# Designing a nanobody against an Smr domain-containing protein

A phenylalanine stands out from the helical face of this target, an Smr domain-containing protein from a Planctomycetota bacterium, with a mixture of nonpolar, amide and charged side chains around it. The binder is a nanobody of 119 residues. Every structure and every effect on binding described here comes from computational prediction, not measurement.

Target sequence: MDEQRDPSQAGRKIDLHGLRPEQALRRLFGALQTARVRGWTEVVVITGRGWGNDTGVAVLRGVVEAWLREEQARLVGVKSFSRQSHGGALDVCLRGRGEAERT

Starting nanobody: QVQLVESGGGLVQPGGSLRLSCAASGSISFYLSLGWYRQAPGEQRESVASMIFGRYMEYADSVKGRFTISRDNAKNTVALQMNSLKPEDTAVYYCHARGLEGGKLVHYWGQGTQVTVSS

Modelled complex:
């Protein structure tokens, strides 16, 4: 009866807040490569919350979401993503180790 | 603003080699990715090889082990070395870049260079 797969699951966050968009995408891609090797099926991507008038946060979130829809994200293992309700993070679903890119 | 110009295409026999080059008007170090797509007549344009963030290389399965993408920062170019060419590699090859402009993801394309593999 071994219900825990990975006791470090609380550390599956990719923190991009405060980064310029180019830097954020570089960090995101590298972290997703690591997640794929580790076989993780979920990560949380933190882009930060703005007060609605923080254009830097809105730009970062928009760029990250646009990239997550692109072919390069699928190739690194991204299946889907959704915004968390507070808007400061994305829940990203990944193909686990052994799943092939279907499209 | 960004201009990509391909060179090095041509006619080659099966089993032969070609080297494509793409000259960029801006520093290639600034792009999120640089790479090559190809399109055969009547088919969709497909990714061939990409250099992502200057260090991660991705290749289509059909070209792995035969094609190598590389860069020359001094000449501000990205190149595609194509070895063991097959007739099914016949296509127009496009240099492609992905970058950020005004906080938005943008795509840039070259004009294309023809590669024909035929006996």
């Amino acid at each position: 009866m071994d219900e825990q797969r990975d006791p470090s699951q609380a550390g599956r966050k990719i923190d991009l807040h405060g980064l310029r968009p180019e830097q954020a995408l570089r960090r995101l891609f590298g972290a997703l490569q690591t997640a794929r090797v580790r076989g993780w099926t979920e990560v949380v991507v933190i882009t930060g919350r703005g007060w609605g008038n923080d254009t830097g946060v809105a730009v970062l979130r928009g760029v990250v979401e646009a990239w997550l829809r692109e072919e390069q994200a699928r190739l690194v293992g991204v299946k889907s993503f959704s915004r968390q309700s507070h808007g400061g993070a994305l829940d990203v679903c990944l193909r686990g180790r052994g799943e092939a890119e279907r499209t | 603003q960004v201009q990509l110009v391909e060179s090095g295409g041509g006619l080659v026999q099966p089993g032969g080699s070609l080297r494509l080059s793409c000259a960029a008007s801006g520093s290639i170090s600034f792009y999120l990715s640089l790479g090559w797509y190809r399109q055969a007549p009547g088919e969709q344009r497909e990714s061939v090889a990409s250099m992502i963030f200057g260090r991660y290389m991705e290749y289509a399965d059909s070209v792995k082990g035969r094609f190598t993408i590389s860069r020359d920062n001094a000449k501000n170019t990205v190149a595609l070395q194509m070895n063991s060419l097959k007739p099914e590699d016949t296509a127009v090859y496009y240099c492609h870049a992905r970058g950020l402009e005004g906080g938005k993801l943008v795509h840039y394309w070259g004009q294309g260079t023809q590669v024909t593999v035929s006996s």

Numbering runs sequentially along each chain, not by an antibody scheme. The phenylalanine is target F29, and the binder's CDR2 initially covers it with I52, F53 and Y56. CDR1 reaches target E22, L25 and Q72, while CDR3 extends across target P21, V63, A66, W67 and E70.

Trial 1. The edits are F to E at position 53, Y to D at 56, R to K at 98 and L to G at 105. Both old rings touch target F29, binder R98 forms a salt bridge with target E70, and binder L105 lies against target A66, W67 and E70. The variant scores below the starting design and has no reliable pose. Acids beside an aromatic ring and the loss of the leucine are both plausible costs.

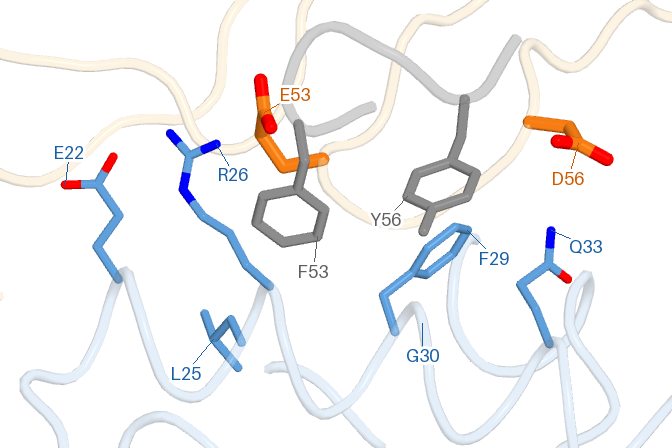
F to E at 53 and Y to D at 56, laid onto the earlier pose near target L25, R26 and F29, with old side chains gray, new ones orange and target residues blue. The close-ups each come from a single predicted structure, whose polar contacts are dashed; the text goes by what most predictions agree on, which may be fewer bonds.

Trial 2. In CDR3, L to F at position 100 accompanies L to R at 105. The first leucine touches target P21, E22 and V63, and the second covers target A66 and W67. This pair is predicted to weaken binding, and the complex cannot be placed with confidence. These largely nonpolar patches may accommodate extra bulk or charge poorly.

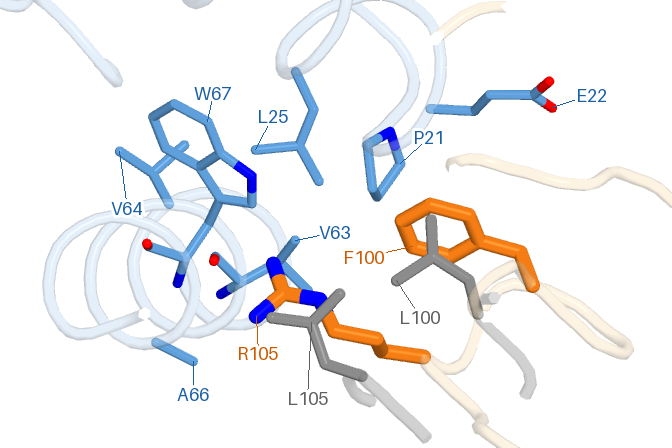
L to F at 100 and L to R at 105, overlaid on the earlier pose beside target P21, V63 and W67.

Trial 3. I to V at position 52, F to D at 53 and Y to E at 56 replace the residues around target F29, while L to K at 100 changes the one against target V63. The set is computed to be unfavorable. No dependable pose emerges, but the likely difficulty is that charged groups must shed water to occupy hydrophobic sites.

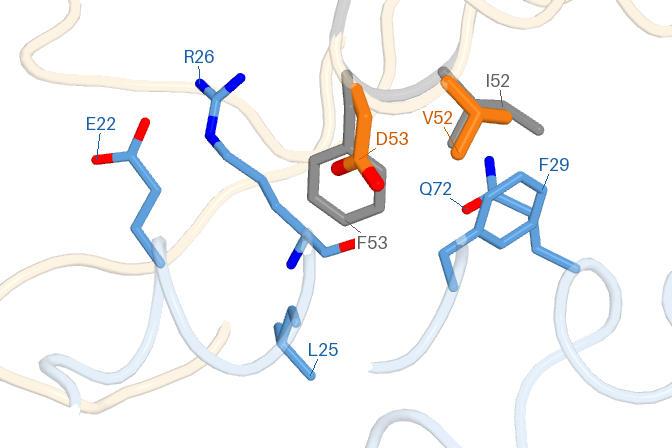
F to D at 53 and I to V at 52, overlaid on the earlier pose near target R26, F29 and Q72.

Trial 4. The edits are S to W at position 33, F to Y at 53, R to N at 98 and L to M at 105. Binder S33 and R98 hydrogen-bond to target Q72, the phenylalanine touches target L25, R26 and F29, and the leucine meets target W67. The result scores below the start, with its pose unresolved. Tryptophan may be too large for the serine's place, though its effect is not isolated.

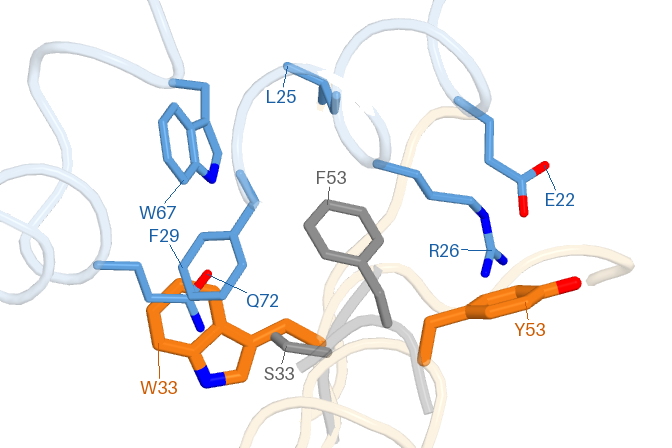
F to Y at 53 and S to W at 33, overlaid on the earlier pose beside target F29, W67 and Q72.

Trial 5. Y to T at position 56 and L to V at 100 shorten side chains that touch, respectively, target F29 and target P21, E22 and V63. Together they are predicted to strengthen binding, giving a new best design so far. The threonine still meets target F29 and the valine keeps target V63. Binder F30 reaches target E22 and binder E58 reaches target L75, while binder R98 stops resting against target Q72. Smaller side chains may let the surfaces settle together differently.

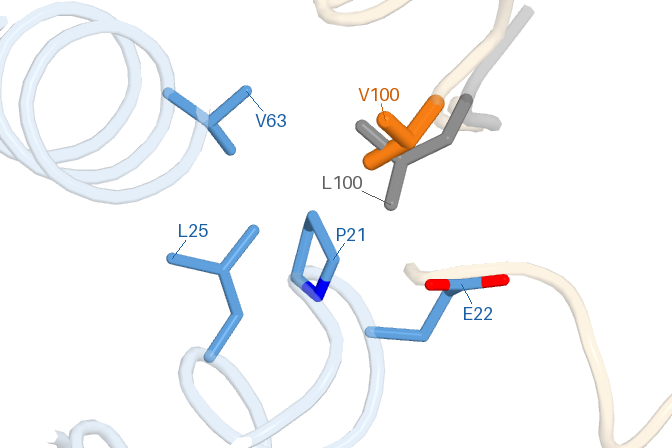
L to V at 100, beside target P21, E22, L25 and V63.

Trial 6. Next come L to F at position 32, I to Y at 52, F to L at 53 and V to Y at 100. In that order, the old residues touch target L25, target F29 and Q72, the target surface around R26, and target V63. The variant scores far below the best design so far and cannot be positioned reliably. Three new rings in aliphatic positions could crowd the interface.

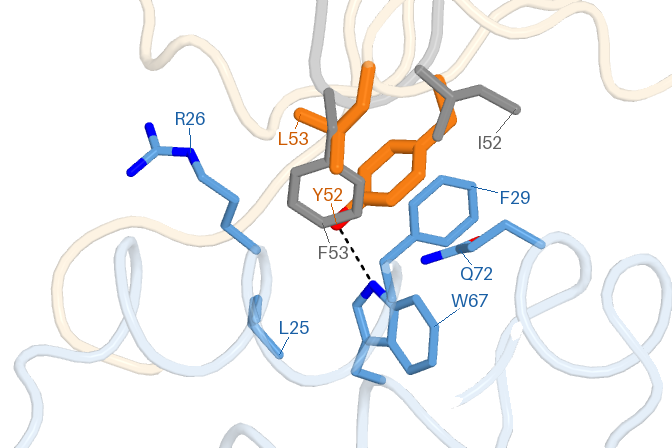
F to L at 53 and I to Y at 52, near target R26, F29 and Q72.

Trial 7. The edits are L to N at position 32, R to G at 55, E to L at 58 and R to N at 98. Beforehand, binder L32 touches target L25, binder R55 has no steady partner, binder E58 meets target L75, and binder R98 pairs with target E70. The combination is computed to be favorable and is carried forward. The new leucine lies against target F29, Q72 and L75, whereas both asparagines only graze the target. Binder S47 gains target E71 and binder H107 recovers a hydrogen bond to target E70, although CDR1 loses contacts with target E22 and R26. Replacing an acid with leucine on a nonpolar patch plausibly helps offset the lost salt bridge.

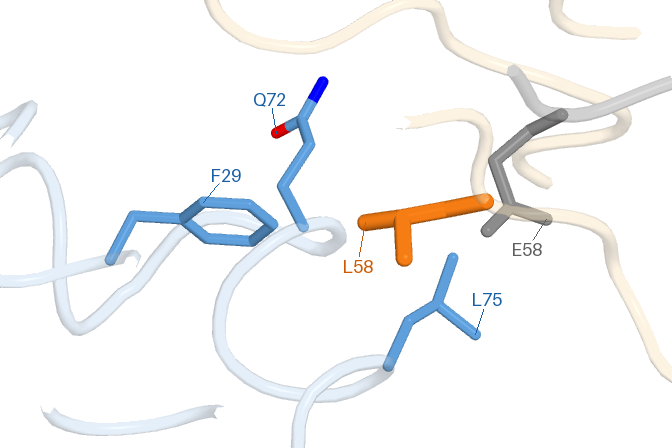
E to L at 58, with target F29, Q72 and L75.

Trial 8. This trial makes S to N at position 33, I to N at 52, G to R at 99 and H to S at 107. The old serine hydrogen-bonds to target Q72 and the histidine to target E70. The isoleucine touches target F29 and Q72, and the glycine has no steady contact. The variant scores above the best design so far and replaces it. Binder N33 now hydrogen-bonds to target W67 and rests against target Q72, whose backbone gains a bond from binder Y37. Binder N52 keeps target F29, binder S107 keeps target E70, and binder R99 finds no partner. Binder F53 leaves target L25 and F29, so the added hydrogen bonds may outweigh some lost packing.

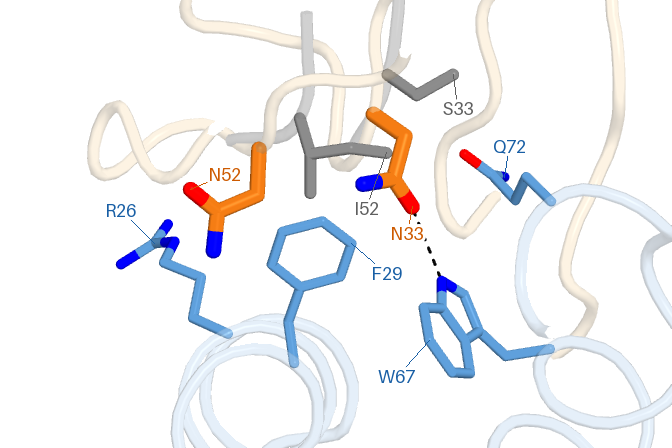
I to N at 52 and S to N at 33, near target F29, W67 and Q72.

Trial 9. The edits are S to Y at position 50, F to L at 53, Y to L at 59 and S to G at 107. The serines hydrogen-bond to target Q72 and E70 respectively, the phenylalanine touches target R26, and the tyrosine brushes target L75. Binding is predicted to weaken sharply. Binder Y50 leans on target Q72 without the hydrogen bond, and binder G107 makes no steady contact. Bonds from binder Y37 and S47 also disappear. New contacts with target F29 and Q33 apparently cannot replace this polar network.

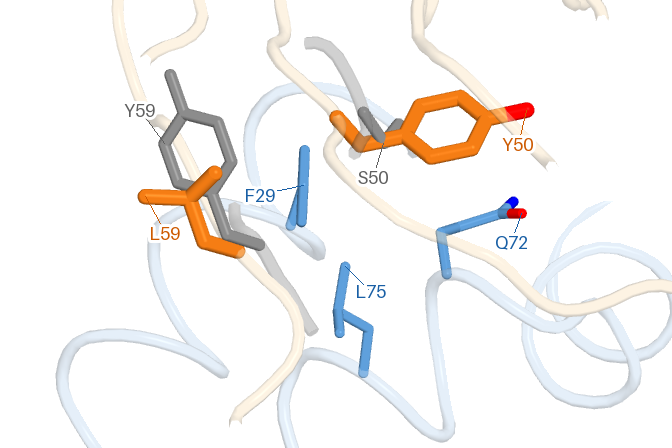
S to Y at 50 and Y to L at 59, with target F29, Q72 and L75.

Trial 10. N to Y at position 32 comes with S to P at 50, Y to F at 59 and V to I at 100. The old residues meet target L25, Q72, L75 (only lightly) and the patch around V63, respectively. These edits are computed to be strongly unfavorable. Binder Y32 touches target R26, binder F59 has no steady contact, and the isoleucine keeps the valine's partners. Proline contacts target Q72 and L75 but has no hydroxyl to offer, and the hydrogen bonds from binder N33 and Y37 vanish too. Disruption around target Q72 is again the likely cost.

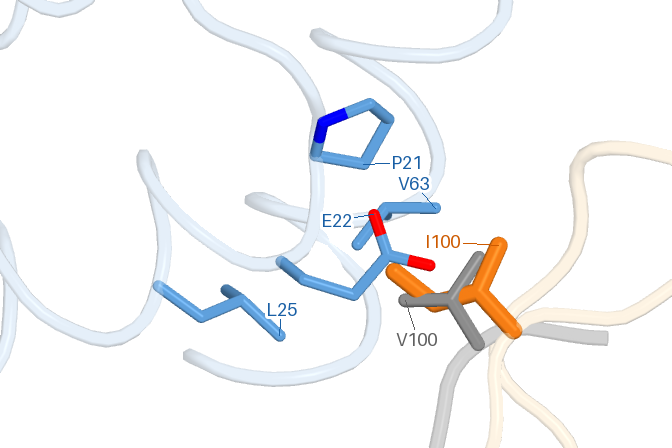
V to I at 100, beside target P21, E22, L25 and V63.

Trial 11. The edits are Y to F at position 31, N to F at 52, G to S at 102 and S to D at 107. Binder N52 touches target F29 and binder S107 bonds to target E70, while the other two lack steady contacts. The variant scores far below the best design so far, with no trustworthy pose. Aspartate could repel target E70, and a ring at binder position 52 may fit poorly, as suspected in trial 6.

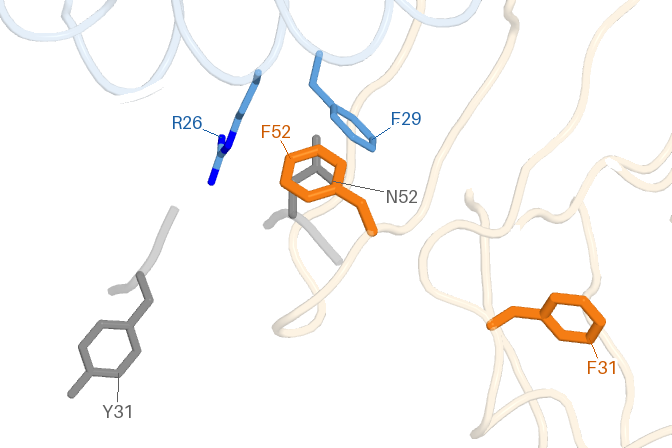
N to F at 52 and Y to F at 31, near target R26 and F29.

Trial 12. Here N to D at position 33 joins N to T at 52, F to Y at 53 and L to F at 58. Binder N33 bonds to target W67, binder N52 and F53 touch target F29 and R26 respectively, and the leucine sits among target F29, Q33, L75 and V76. A large weakening of binding is predicted, and the pose is uncertain. Aspartate puts a charge where a neutral amide sat, and phenylalanine may overfill the leucine's site.

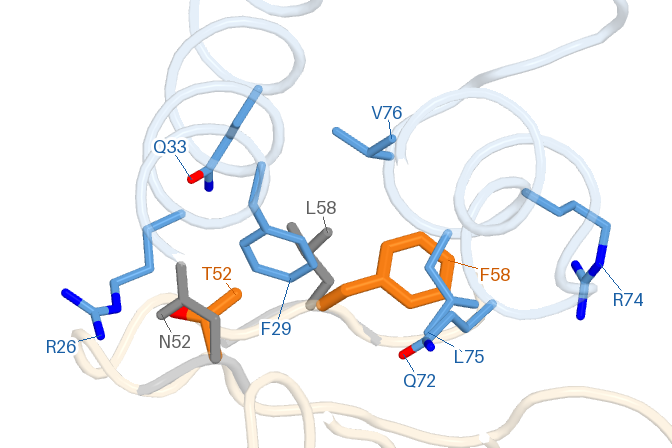
L to F at 58 and N to T at 52, overlaid on the earlier pose among target F29, Q33, L75 and V76.

Trial 13. N to H at position 32 and L to H at 105 replace the residues against target L25 and target A66, W67 and E70, respectively. The pair is computed to be highly unfavorable and yields no reliable complex. A polar imidazole may be a poor substitute for leucine beside target W67, although either edit could be responsible.

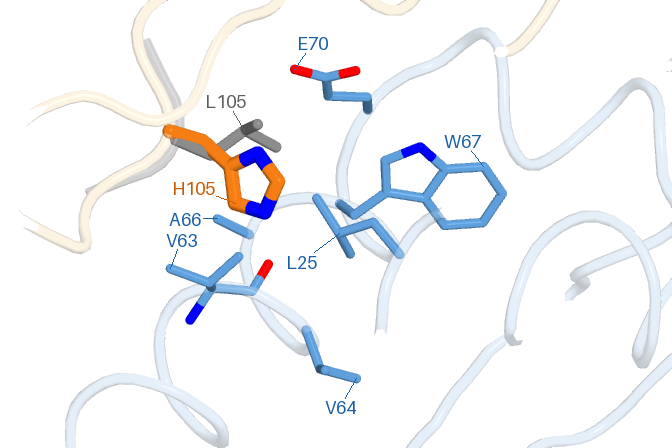
L to H at 105, overlaid on the earlier pose near target A66, W67 and E70.

Trial 14. F to S at position 53 removes a ring that touches target R26, and T to V at 56 changes a residue against target F29. The variant scores about level with the best design so far, which is retained. Serine only skims target R26, and valine keeps target F29. The ring at binder position 53 seems to contribute little by now, unless the valine masks its loss.

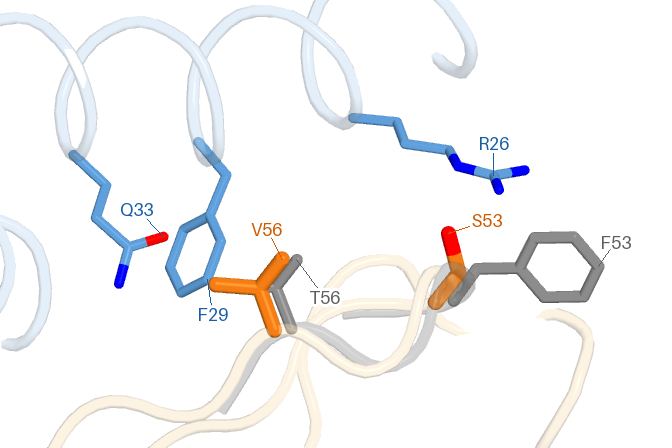
T to V at 56 and F to S at 53, with target R26, F29 and Q33.

Trial 15. M to P at position 57 and G to R at 102 alter two residues without steady target contacts. They are predicted to strengthen binding, and both are kept. Neither new residue has a steady partner, so direct contacts do not explain the gain. Nearby, however, binder G54 forms a backbone hydrogen bond with target G30, and binder T56 trades target F29 for hydrogen bonds to target Q33. Proline may restrain CDR2 in a suitable shape, but its effect cannot be separated from the arginine's.

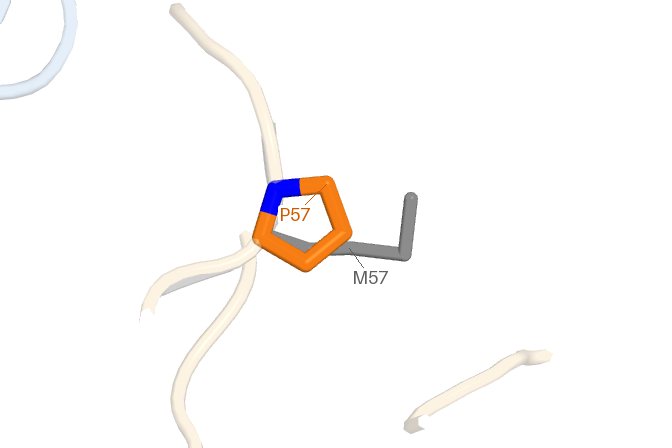
M to P at 57, with no target residue close enough to be drawn.

Trial 16. The edits are S to G at position 50, L to S at 58, V to I at 100 and G to F at 103. Binder S50 bonds to target Q72, the leucine fills the site by target F29 and L75, the valine touches target P21, E22 and V63, and binder G103 grazes target V59 and V63. This variant scores far below the best design so far and has no dependable pose. Losing both the hydroxyl at 50 and the nonpolar packing at 58 is a plausible cause.

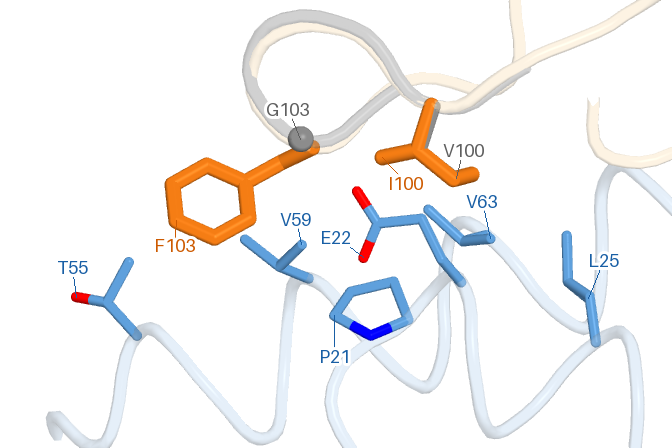
V to I at 100 and G to F at 103, overlaid on the earlier pose near target P21, V59 and V63.

The best design overall comes from trial 15 and carries the edits of trials 5, 7, 8 and 15. It scores far above the start, and its interface is predicted with confidence.

Final nanobody: QVQLVESGGGLVQPGGSLRLSCAASGSISFYNNLGWYRQAPGEQRESVASMNFGGTPLYADSVKGRFTISRDNAKNTVALQMNSLKPEDTAVYYCHANRVERGKLVSYWGQGTQVTVSS

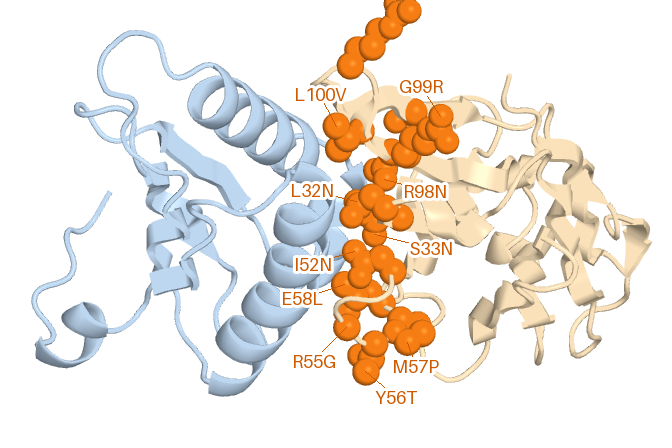
The whole final complex, with the target pale blue, the binder pale orange and side chains that differ from the start as orange spheres.

Because edits always come in groups, the preferences at single positions are inferences. The predictions favor moderately sized aliphatic residues on the nonpolar patches: binder L58 among target F29, Q33, L75 and V76, binder V100 against target P21, E22 and V63, and binder L105 over target A66 and W67.

Between these patches, they favor neutral hydrogen-bonding groups. Binder S50 and Y37 engage target Q72, binder N33 engages target W67, and binder N98 and S107 satisfy target E70 without a salt bridge. In CDR2, a compact binder N52 suffices against target F29, while binder G54 and T56 bond to target G30 and Q33. The framework adds bonds from binder S47 and D61 to target E71 and E101.

The predictions disfavor combinations that put rings at binder positions 32, 33, 52 or 100, place acids near target F29 or E70, remove the serine at 50, or replace the leucine at 58 or 105.